# Fitting an antibody Fv to a DUF3024 domain-containing protein

This site on a DUF3024 domain-containing protein posed a mixed chemical problem. Aromatic rings and prolines offered nonpolar surface to cover, but they lay among carboxylates and loop backbone, which are costly to strip of water without a polar partner.

Target sequence: MAPWVYDPQSGGVKIPPRIFDEICKKAEIFASSRAWYPKTQLKLRFKSQFCYVDTFEEGDLRLMPLCRLRHFNQERWSFAVFTYGNERYEPCWFPDGKSEGTLEAALEVCEQFIV

Starting Fv: VH: EVQLQESGPSLVKPSQTLSLTCSVTGDSITSYLWSWIRKFPGNKLEYMGYIFSEDFADYHPSLKSRISITRDTSKNQYYLQLNSVTTEDTATYYCARGGFDYWGQGTSVTVSS VL: DIVLTQSPATLSVTPGDSVSLSCRASQSVRRFLHWYQQKSHESPRLLIKYATESESGIPSRFSGSGSGTDFTLSINSVETEDFGMYFCQQASPFLSTFGGGTKLEIK

Here is the predicted structure of the unmutated complex.
Amino acid sequence: MAPWVYDPQSGGVKIPPRIFDEICKKAEIFASSRAWYPKTQLKLRFKSQFCYVDTFEEGDLRLMPLCRLRHFNQERWSFAVFTYGNERYEPCWFPDGKSEGTLEAALEVCEQFIV
Amino acid sequence: EVQLQESGPSLVKPSQTLSLTCSVTGDSITSYLWSWIRKFPGNKLEYMGYIFSEDFADYHPSLKSRISITRDTSKNQYYLQLNSVTTEDTATYYCARGGFDYWGQGTSVTVSS
Amino acid sequence: DIVLTQSPATLSVTPGDSVSLSCRASQSVRRFLHWYQQKSHESPRLLIKYATESESGIPSRFSGSGSGTDFTLSINSVETEDFGMYFCQQASPFLSTFGGGTKLEIK
Repeated sequence: MAPWVYDPQSGGVKIPPRIFDEICKKAEIFASSRAWYPKTQLKLRFKSQFCYVDTFEEGDLRLMPLCRLRHFNQERWSFAVFTYGNERYEPCWFPDGKSEGTLEAALEVCEQFIV
Repeated sequence: EVQLQESGPSLVKPSQTLSLTCSVTGDSITSYLWSWIRKFPGNKLEYMGYIFSEDFADYHPSLKSRISITRDTSKNQYYLQLNSVTTEDTATYYCARGGFDYWGQGTSVTVSS
Repeated sequence: DIVLTQSPATLSVTPGDSVSLSCRASQSVRRFLHWYQQKSHESPRLLIKYATESESGIPSRFSGSGSGTDFTLSINSVETEDFGMYFCQQASPFLSTFGGGTKLEIK
């Protein structure tokens, strides 16, 4: 039997619905400090261990996938970026090459892909 | 506390495959992206590629047709395989965490008949 | 596809001089630019991360500045142990690349 090895790119912990608002607030606070805001805004969706982040422009209801965040706890997330060339979420890393980080640090990497 | 150590042959014949191992201690290999970098004679560095998970690795475009980077999480090791080597592949090969903060000491590889 | 151009290729100085090394990126890498020192037969040593942040244990005479496409590594009062190669590296979400290096040598 092989030893269990924790892998930030698999598994995760279901996001408790009671913290959805707090996560949305963190994302809104992050976005409000960025140059692309408020023309571009973020919309979050939750499914089990994942938080999907989409972008939209003011006055436009069409959502554009940006990234998928994987929850381990409120301070530990991994993430994948939506690539339009391959039309899928591909694993990504934080700037220091680390597999886990804060929600805000992940969004800082992902904002480079906002159209 | 984090240490990386390269191991493998120091001499490889042209057209053969270069295989190197990086052994990691002091950190879990699943916690970071891990890279292979080489330094040519003349002190030029080339970022060869990285591995981030078993299903996700990427490589320098000039190497994509003949390079593979893989890992074994149970051994806390990752590997470089470079096929069809030529004398132009003679270099010092480094493994590195995330490509920038911890490096192995390097292993010199000569491709020669 | 991001090209980093370092200049000058060689910089000859006397210990005690202060110097600046340039790294220019072909497109913006924002703050994701790192500086390394490499002496003969040694592994590269991270000096400055994210353009301006000193790595732990690096002497205060080393500092980084810039963002976007133009970056500078400054060495205030060069010491004899500082001679060697200096490389910049971009670590944006694209595949990483290195600059061609600047050799810092004694005059």

All structures and binding effects were computed from modelled interfaces, not measured. Binder residues are marked HC (heavy chain) or LC (light chain) and numbered sequentially along each chain. Each mutant was made from, and compared with, the best design so far, called the incumbent.

## The aromatic face and its flanking loops

The effect of HC Y50W, HC F52Y, HC F56L and LC F32Y was to reduce predicted target engagement. Originally, HC Y50 lay against target W93, HC F52 against target Q9, P91–W93 and S99, HC F56 against target E90 and P91, and LC F32 against target P95. The mutant could not be placed reliably, so no single swap could be blamed.

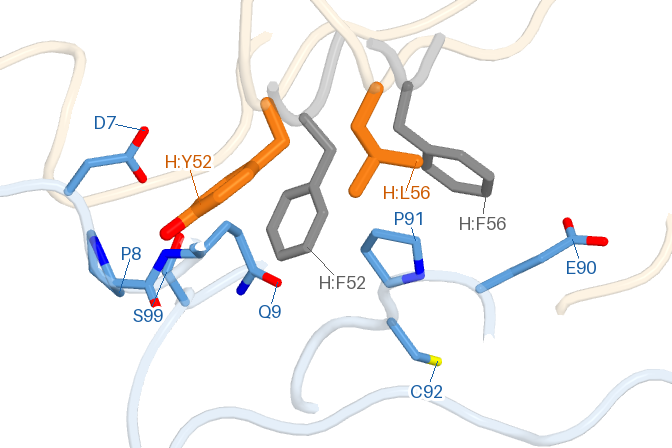
HC F52Y and HC F56L overlaid on the starting pose near target Q9, E90 and P91, with old side chains gray, new ones orange and target residues blue. In every panel, a dashed line is a polar contact in that particular model; the text goes by what most predictions agree on, which may be fewer bonds.

Carrying HC T30F and HC F52Y, the Fv was predicted to be a far weaker binder than the incumbent. HC T30, in CDR-H1, had hydrogen-bonded to the backbone of target Y6. No dependable pose emerged, but phenylalanine lacks the hydroxyl for that bond, and tyrosine may have crowded the surroundings of HC 52.

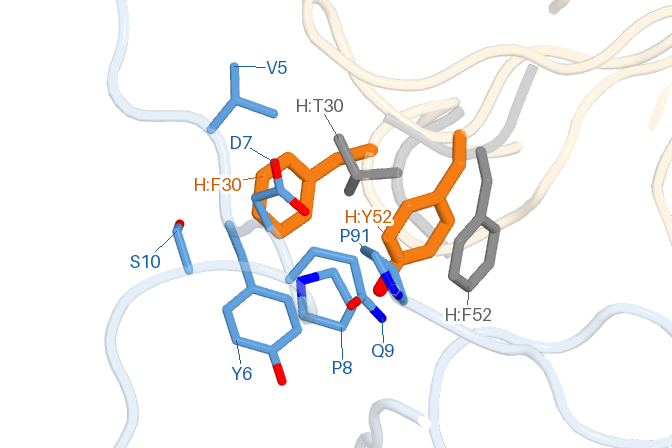
HC T30F and HC F52Y overlaid on the earlier pose near target Y6, D7, Q9 and P91.

Logged LC P93T: predicted affinity worsened sharply. This CDR-L3 proline had rested on target F113, while threonine's contacts stayed unresolved. Proline restrains the backbone and presents a nonpolar ring, and either property may have mattered.

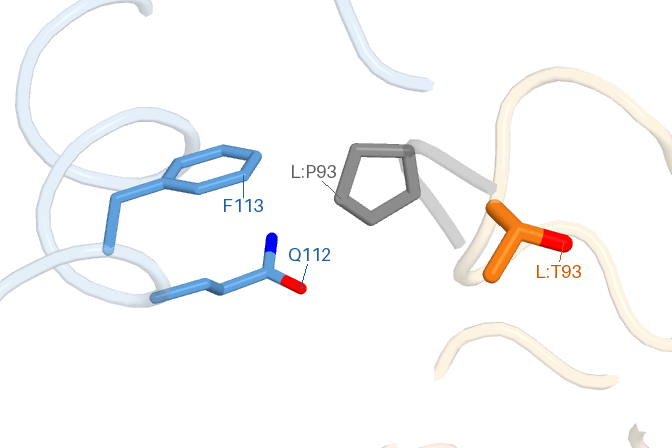
LC P93T overlaid on the earlier pose beside target Q112 and F113.

Given HC S31P and LC R30K, modelled binding dropped steeply. HC S31 had shared a backbone hydrogen bond with target S99, and LC R30 had formed a salt bridge with target E111 while sitting near target R34. Lysine kept the charge, whereas proline removed a backbone NH and might have distorted CDR-H1, though no trustworthy pose confirmed this.

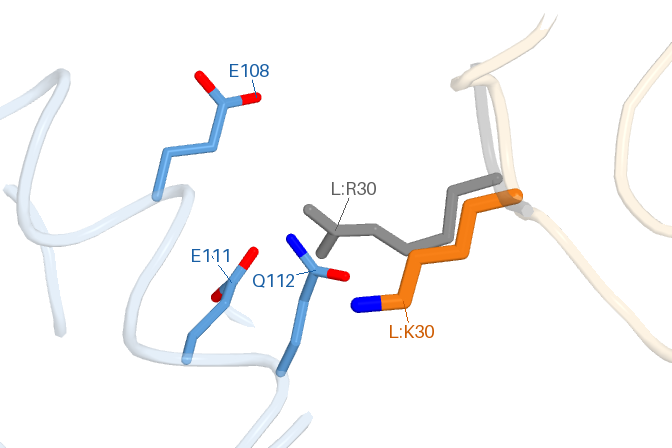
LC R30K overlaid on the earlier pose near target E108, E111 and Q112.

HC Y50I, HC F100L, LC R31Y and LC P93N left the predicted hold on the target far looser. The replaced residues had met target W93, D96, E108 and F113, respectively. The mutant's placement was uncertain, but it lacked two aromatic rings, the proline and the charge that had paired with target E108.

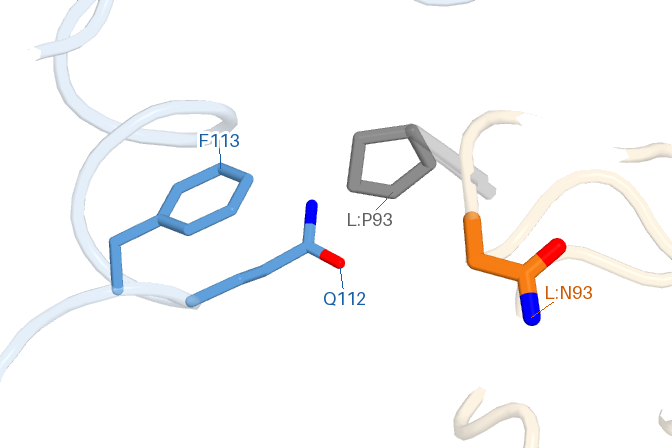
LC P93N overlaid on the earlier pose beside target Q112 and F113.

## Around the target's P95–S99 loop

The effect of HC F100L alone was a large reduction in predicted engagement. This CDR-H3 phenylalanine had leaned on target D96, and the mutant gave no reliable complex. That contact hardly explained so large a loss; the ring may also have supported the Fv's own structure.

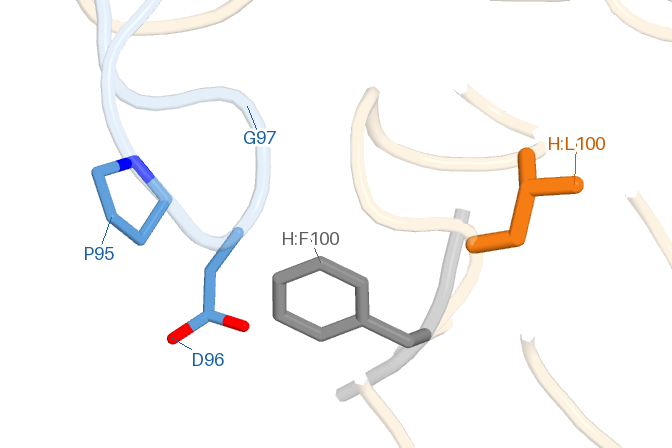
HC F100L beside target P95, D96 and G97.

Carrying HC Y32D, HC F52L, HC F100K and LC Y50I, the Fv was expected to bind far more weakly. All four rings had touched the target between P91 and S99, and LC Y50 had hydrogen-bonded to the backbone of target D96. New contacts could not be assigned, but lost aromatic packing was a plausible cause.

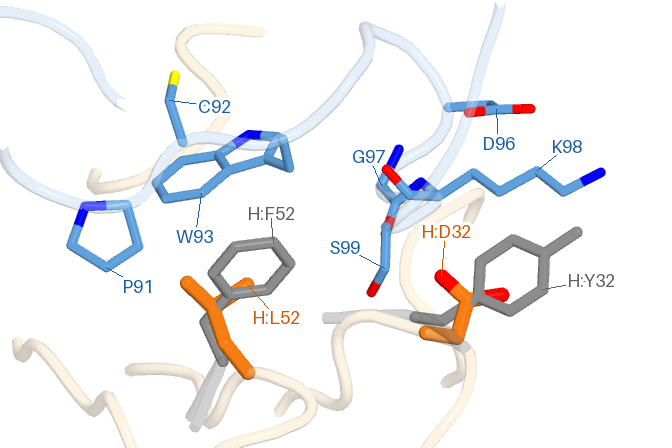
HC F52L and HC Y32D overlaid on the earlier pose near target W93, G97, K98 and S99.

Logged HC E54G and HC G99V: predicted affinity improved, and this mutant became the incumbent. HC E54, in CDR-H2, had held a negative charge near target D7; glycine removed it and only grazed target P8 and Q9. HC V99 brushed target P95–G97, where glycine had made no steady contact. Elsewhere, LC Y50 gained a hydrogen bond to the backbone of target P95, and LC F94 reached target V81 and T83. Relief of repulsion probably helped, although neither swap was tested alone.

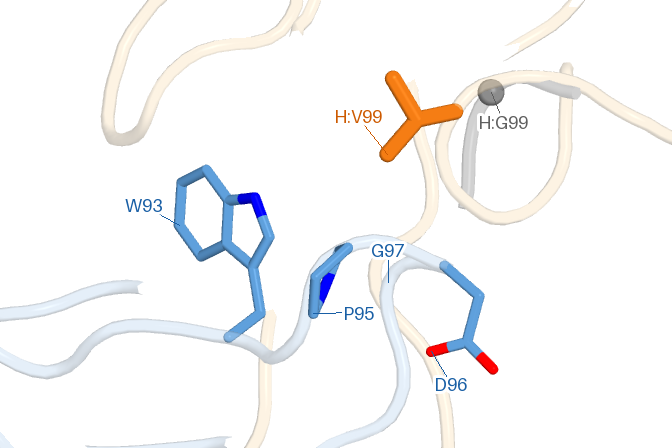
HC G99V near target W93, P95, D96 and G97.

Given HC Y32R, HC S53K, HC G54N and LC F94H, computed binding fell far below the incumbent's. HC Y32 had covered target G97 and K98, the HC S53 backbone had bonded to target Q9, and LC F94 had lain on target V81, T83 and F113. With no settled pose, arginine near target K98 and a more polar ring at LC 94 were only suspects.

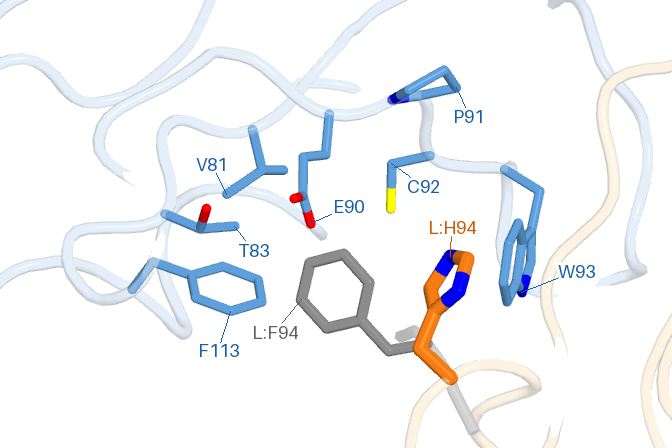
LC F94H overlaid on the earlier pose near target V81, T83 and F113.

HC F52L, HC V99L, HC F100Y and LC A91L left the modelled hold much looser. Of the replaced residues, only HC F52 had packed firmly, against target P91–W93 and S99. Leucine may have matched that surface poorly, or the three enlarged side chains may have crowded the loops; the model was too uncertain to say.

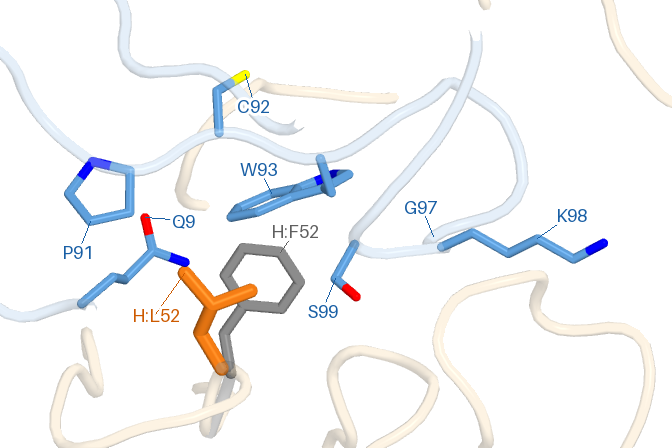
HC F52L overlaid on the earlier pose near target P91, C92, W93 and S99.

Together, HC S31Y, HC Y32W, HC F52V and LC F94Y greatly reduced predicted engagement. HC S31 and HC Y32 had followed target G97–S99 closely, with HC F52 alongside and LC F94 over target V81, T83 and F113. No credible pose resulted, perhaps because CDR-H1 gained bulk while HC 52 lost its ring.

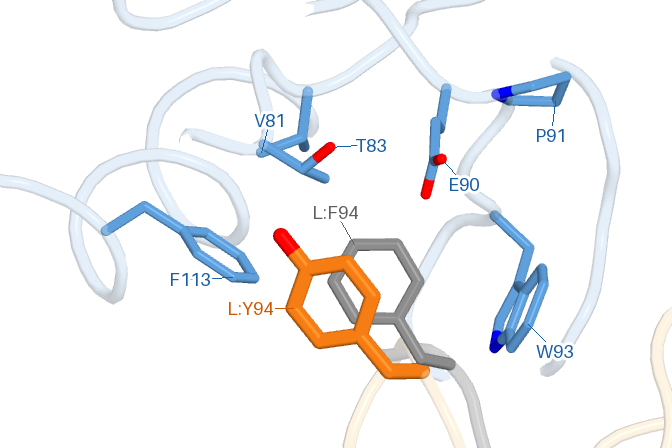
LC F94Y overlaid on the earlier pose near target V81, T83 and F113.

Carrying only HC Y32W, the Fv was predicted to be a far weaker binder. Tyrosine had fitted against target G97 and K98, and the tryptophan mutant could not be positioned with confidence. An aromatic ring was apparently not enough, which suggested that tyrosine's size or hydroxyl mattered.

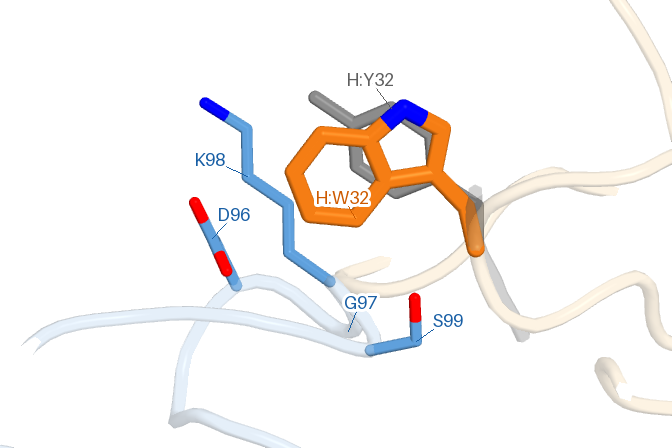
HC Y32W overlaid on the earlier pose beside target D96–S99.

## Target W93 and the surrounding rim

Logged LC S96F: predicted affinity improved, and the swap was carried forward. The CDR-L3 serine had made no lasting target contact, whereas phenylalanine reached target W93. Nearby, LC F94 gained target C92 and W93 while letting go of target T83. The gain belonged to this one swap and probably came from enclosing the indole more fully in nonpolar surface.

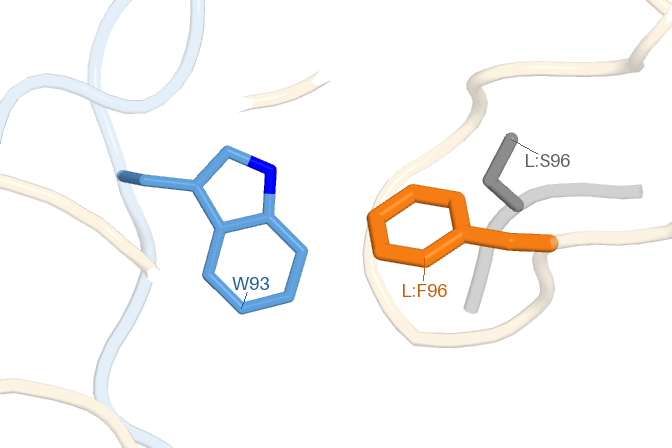
LC S96F beside target W93.

Given HC F56D, HC D58R, LC R30S and LC F32Y, modelled binding rose, and all four swaps entered the incumbent. HC R58 formed a salt bridge with target E90, where aspartate had lacked a steady partner. HC D56 still touched target P91 and LC Y32 still touched target Q112, but LC S30 gave up arginine's contact with that glutamine.

Elsewhere, LC S92 gained a hydrogen bond to target Q112 and LC F94 regained target T83. HC T30 lost target D7, HC F52 lost target Q9, and LC Y50 lost its bond to the backbone of target D96. The new charge pair was a likely contributor, but no mutant isolated it.

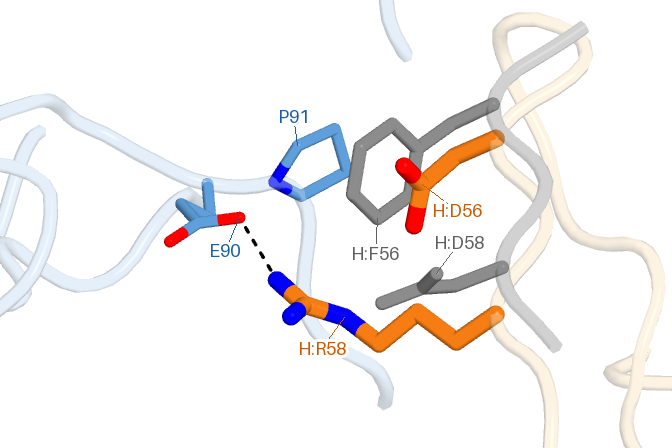
HC F56D and HC D58R beside target E90 and P91.

HC T30N, HC R58G, HC G98L and LC Y32G left the predicted hold far looser. The new glycines removed the side chains that had paired with target E90 and rested on target Q112. The HC T30 backbone had bonded to target S99, and HC G98 had skimmed target D96 and G97, where leucine may have lacked room. The mutant's pose remained undetermined.

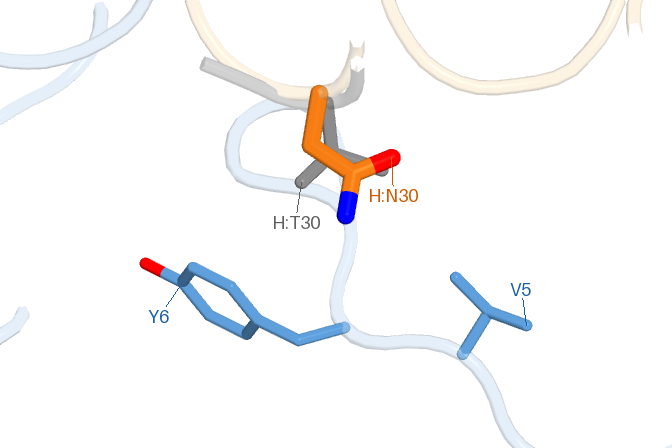
HC T30N overlaid on the earlier pose near target V5 and Y6.

The effect of HC D56N and LC F94Y was to reduce predicted engagement. HC N56 kept the contact with target P91. LC F94 had touched target T83, E90, C92, W93 and F113, but tyrosine held none of them steadily. LC P93 also lost target C92 and W93, although LC Y50 recovered its bond to the backbone of target D96. The contacts pointed to a hydroxyl poorly suited to a largely nonpolar patch, without excluding a cost at HC 56.

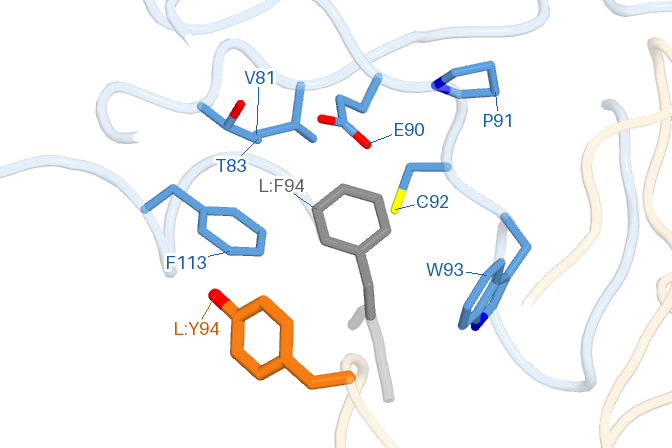
LC F94Y near target T83, E90, C92, W93 and F113.

Carrying HC Y32M, HC L33H, HC G54R and HC G98H, the Fv was expected to bind far more weakly. HC L33 had pressed on target W93 and shared a backbone hydrogen bond with target G97. HC Y32 and HC G98 had bordered the same loop, and the HC G54 backbone had bonded to target D7. No firm pose was found; altered packing and bulk in place of glycine were both possible causes.

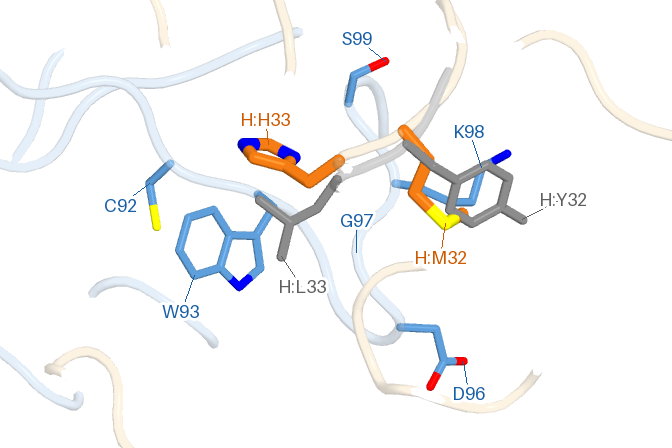
HC L33H and HC Y32M overlaid on the earlier pose near target W93 and D96–S99.

## The whole interface

The best design combined HC E54G, HC F56D, HC D58R and HC G99V with LC R30S, LC F32Y and LC S96F. Its interface was confidently modelled, and it was predicted to bind far better than the starting Fv.

Final Fv: VH: EVQLQESGPSLVKPSQTLSLTCSVTGDSITSYLWSWIRKFPGNKLEYMGYIFSGDDARYHPSLKSRISITRDTSKNQYYLQLNSVTTEDTATYYCARGVFDYWGQGTSVTVSS VL: DIVLTQSPATLSVTPGDSVSLSCRASQSVSRYLHWYQQKSHESPRLLIKYATESESGIPSRFSGSGSGTDFTLSINSVETEDFGMYFCQQASPFLFTFGGGTKLEIK

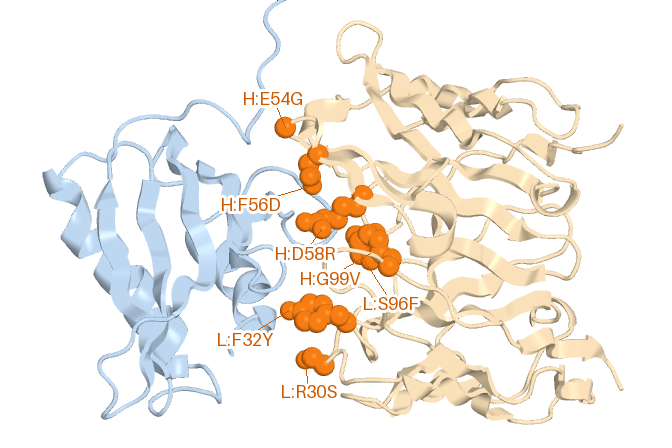
The final complex, with the target pale blue, the binder pale orange and side chains that differ from the start as orange spheres.

The predictions favored a nonpolar enclosure for target W93, built from leucine at HC 33, tyrosine at HC 50, proline at LC 93 and phenylalanines at HC 52, LC 94 and LC 96. Beside it, they favored tyrosine at HC 32 and backbone hydrogen bonds from CDR-H1 to target G97 and S99.

At the acidic rim, the favored design set arginines at HC 58, HC 71 and LC 31 against target E90, D7 and E108, respectively, and had glycine instead of a carboxylate at HC 54. None of these was tested alone.

Single swaps argued most directly against threonine at LC 93, tryptophan at HC 32 and leucine at HC 100, even though HC F100 ended without a steady target contact. Combined swaps suggested, less firmly, avoiding a more polar ring at LC 94, replacements for HC F52, bulk at HC 98 and negative charge beside target D7.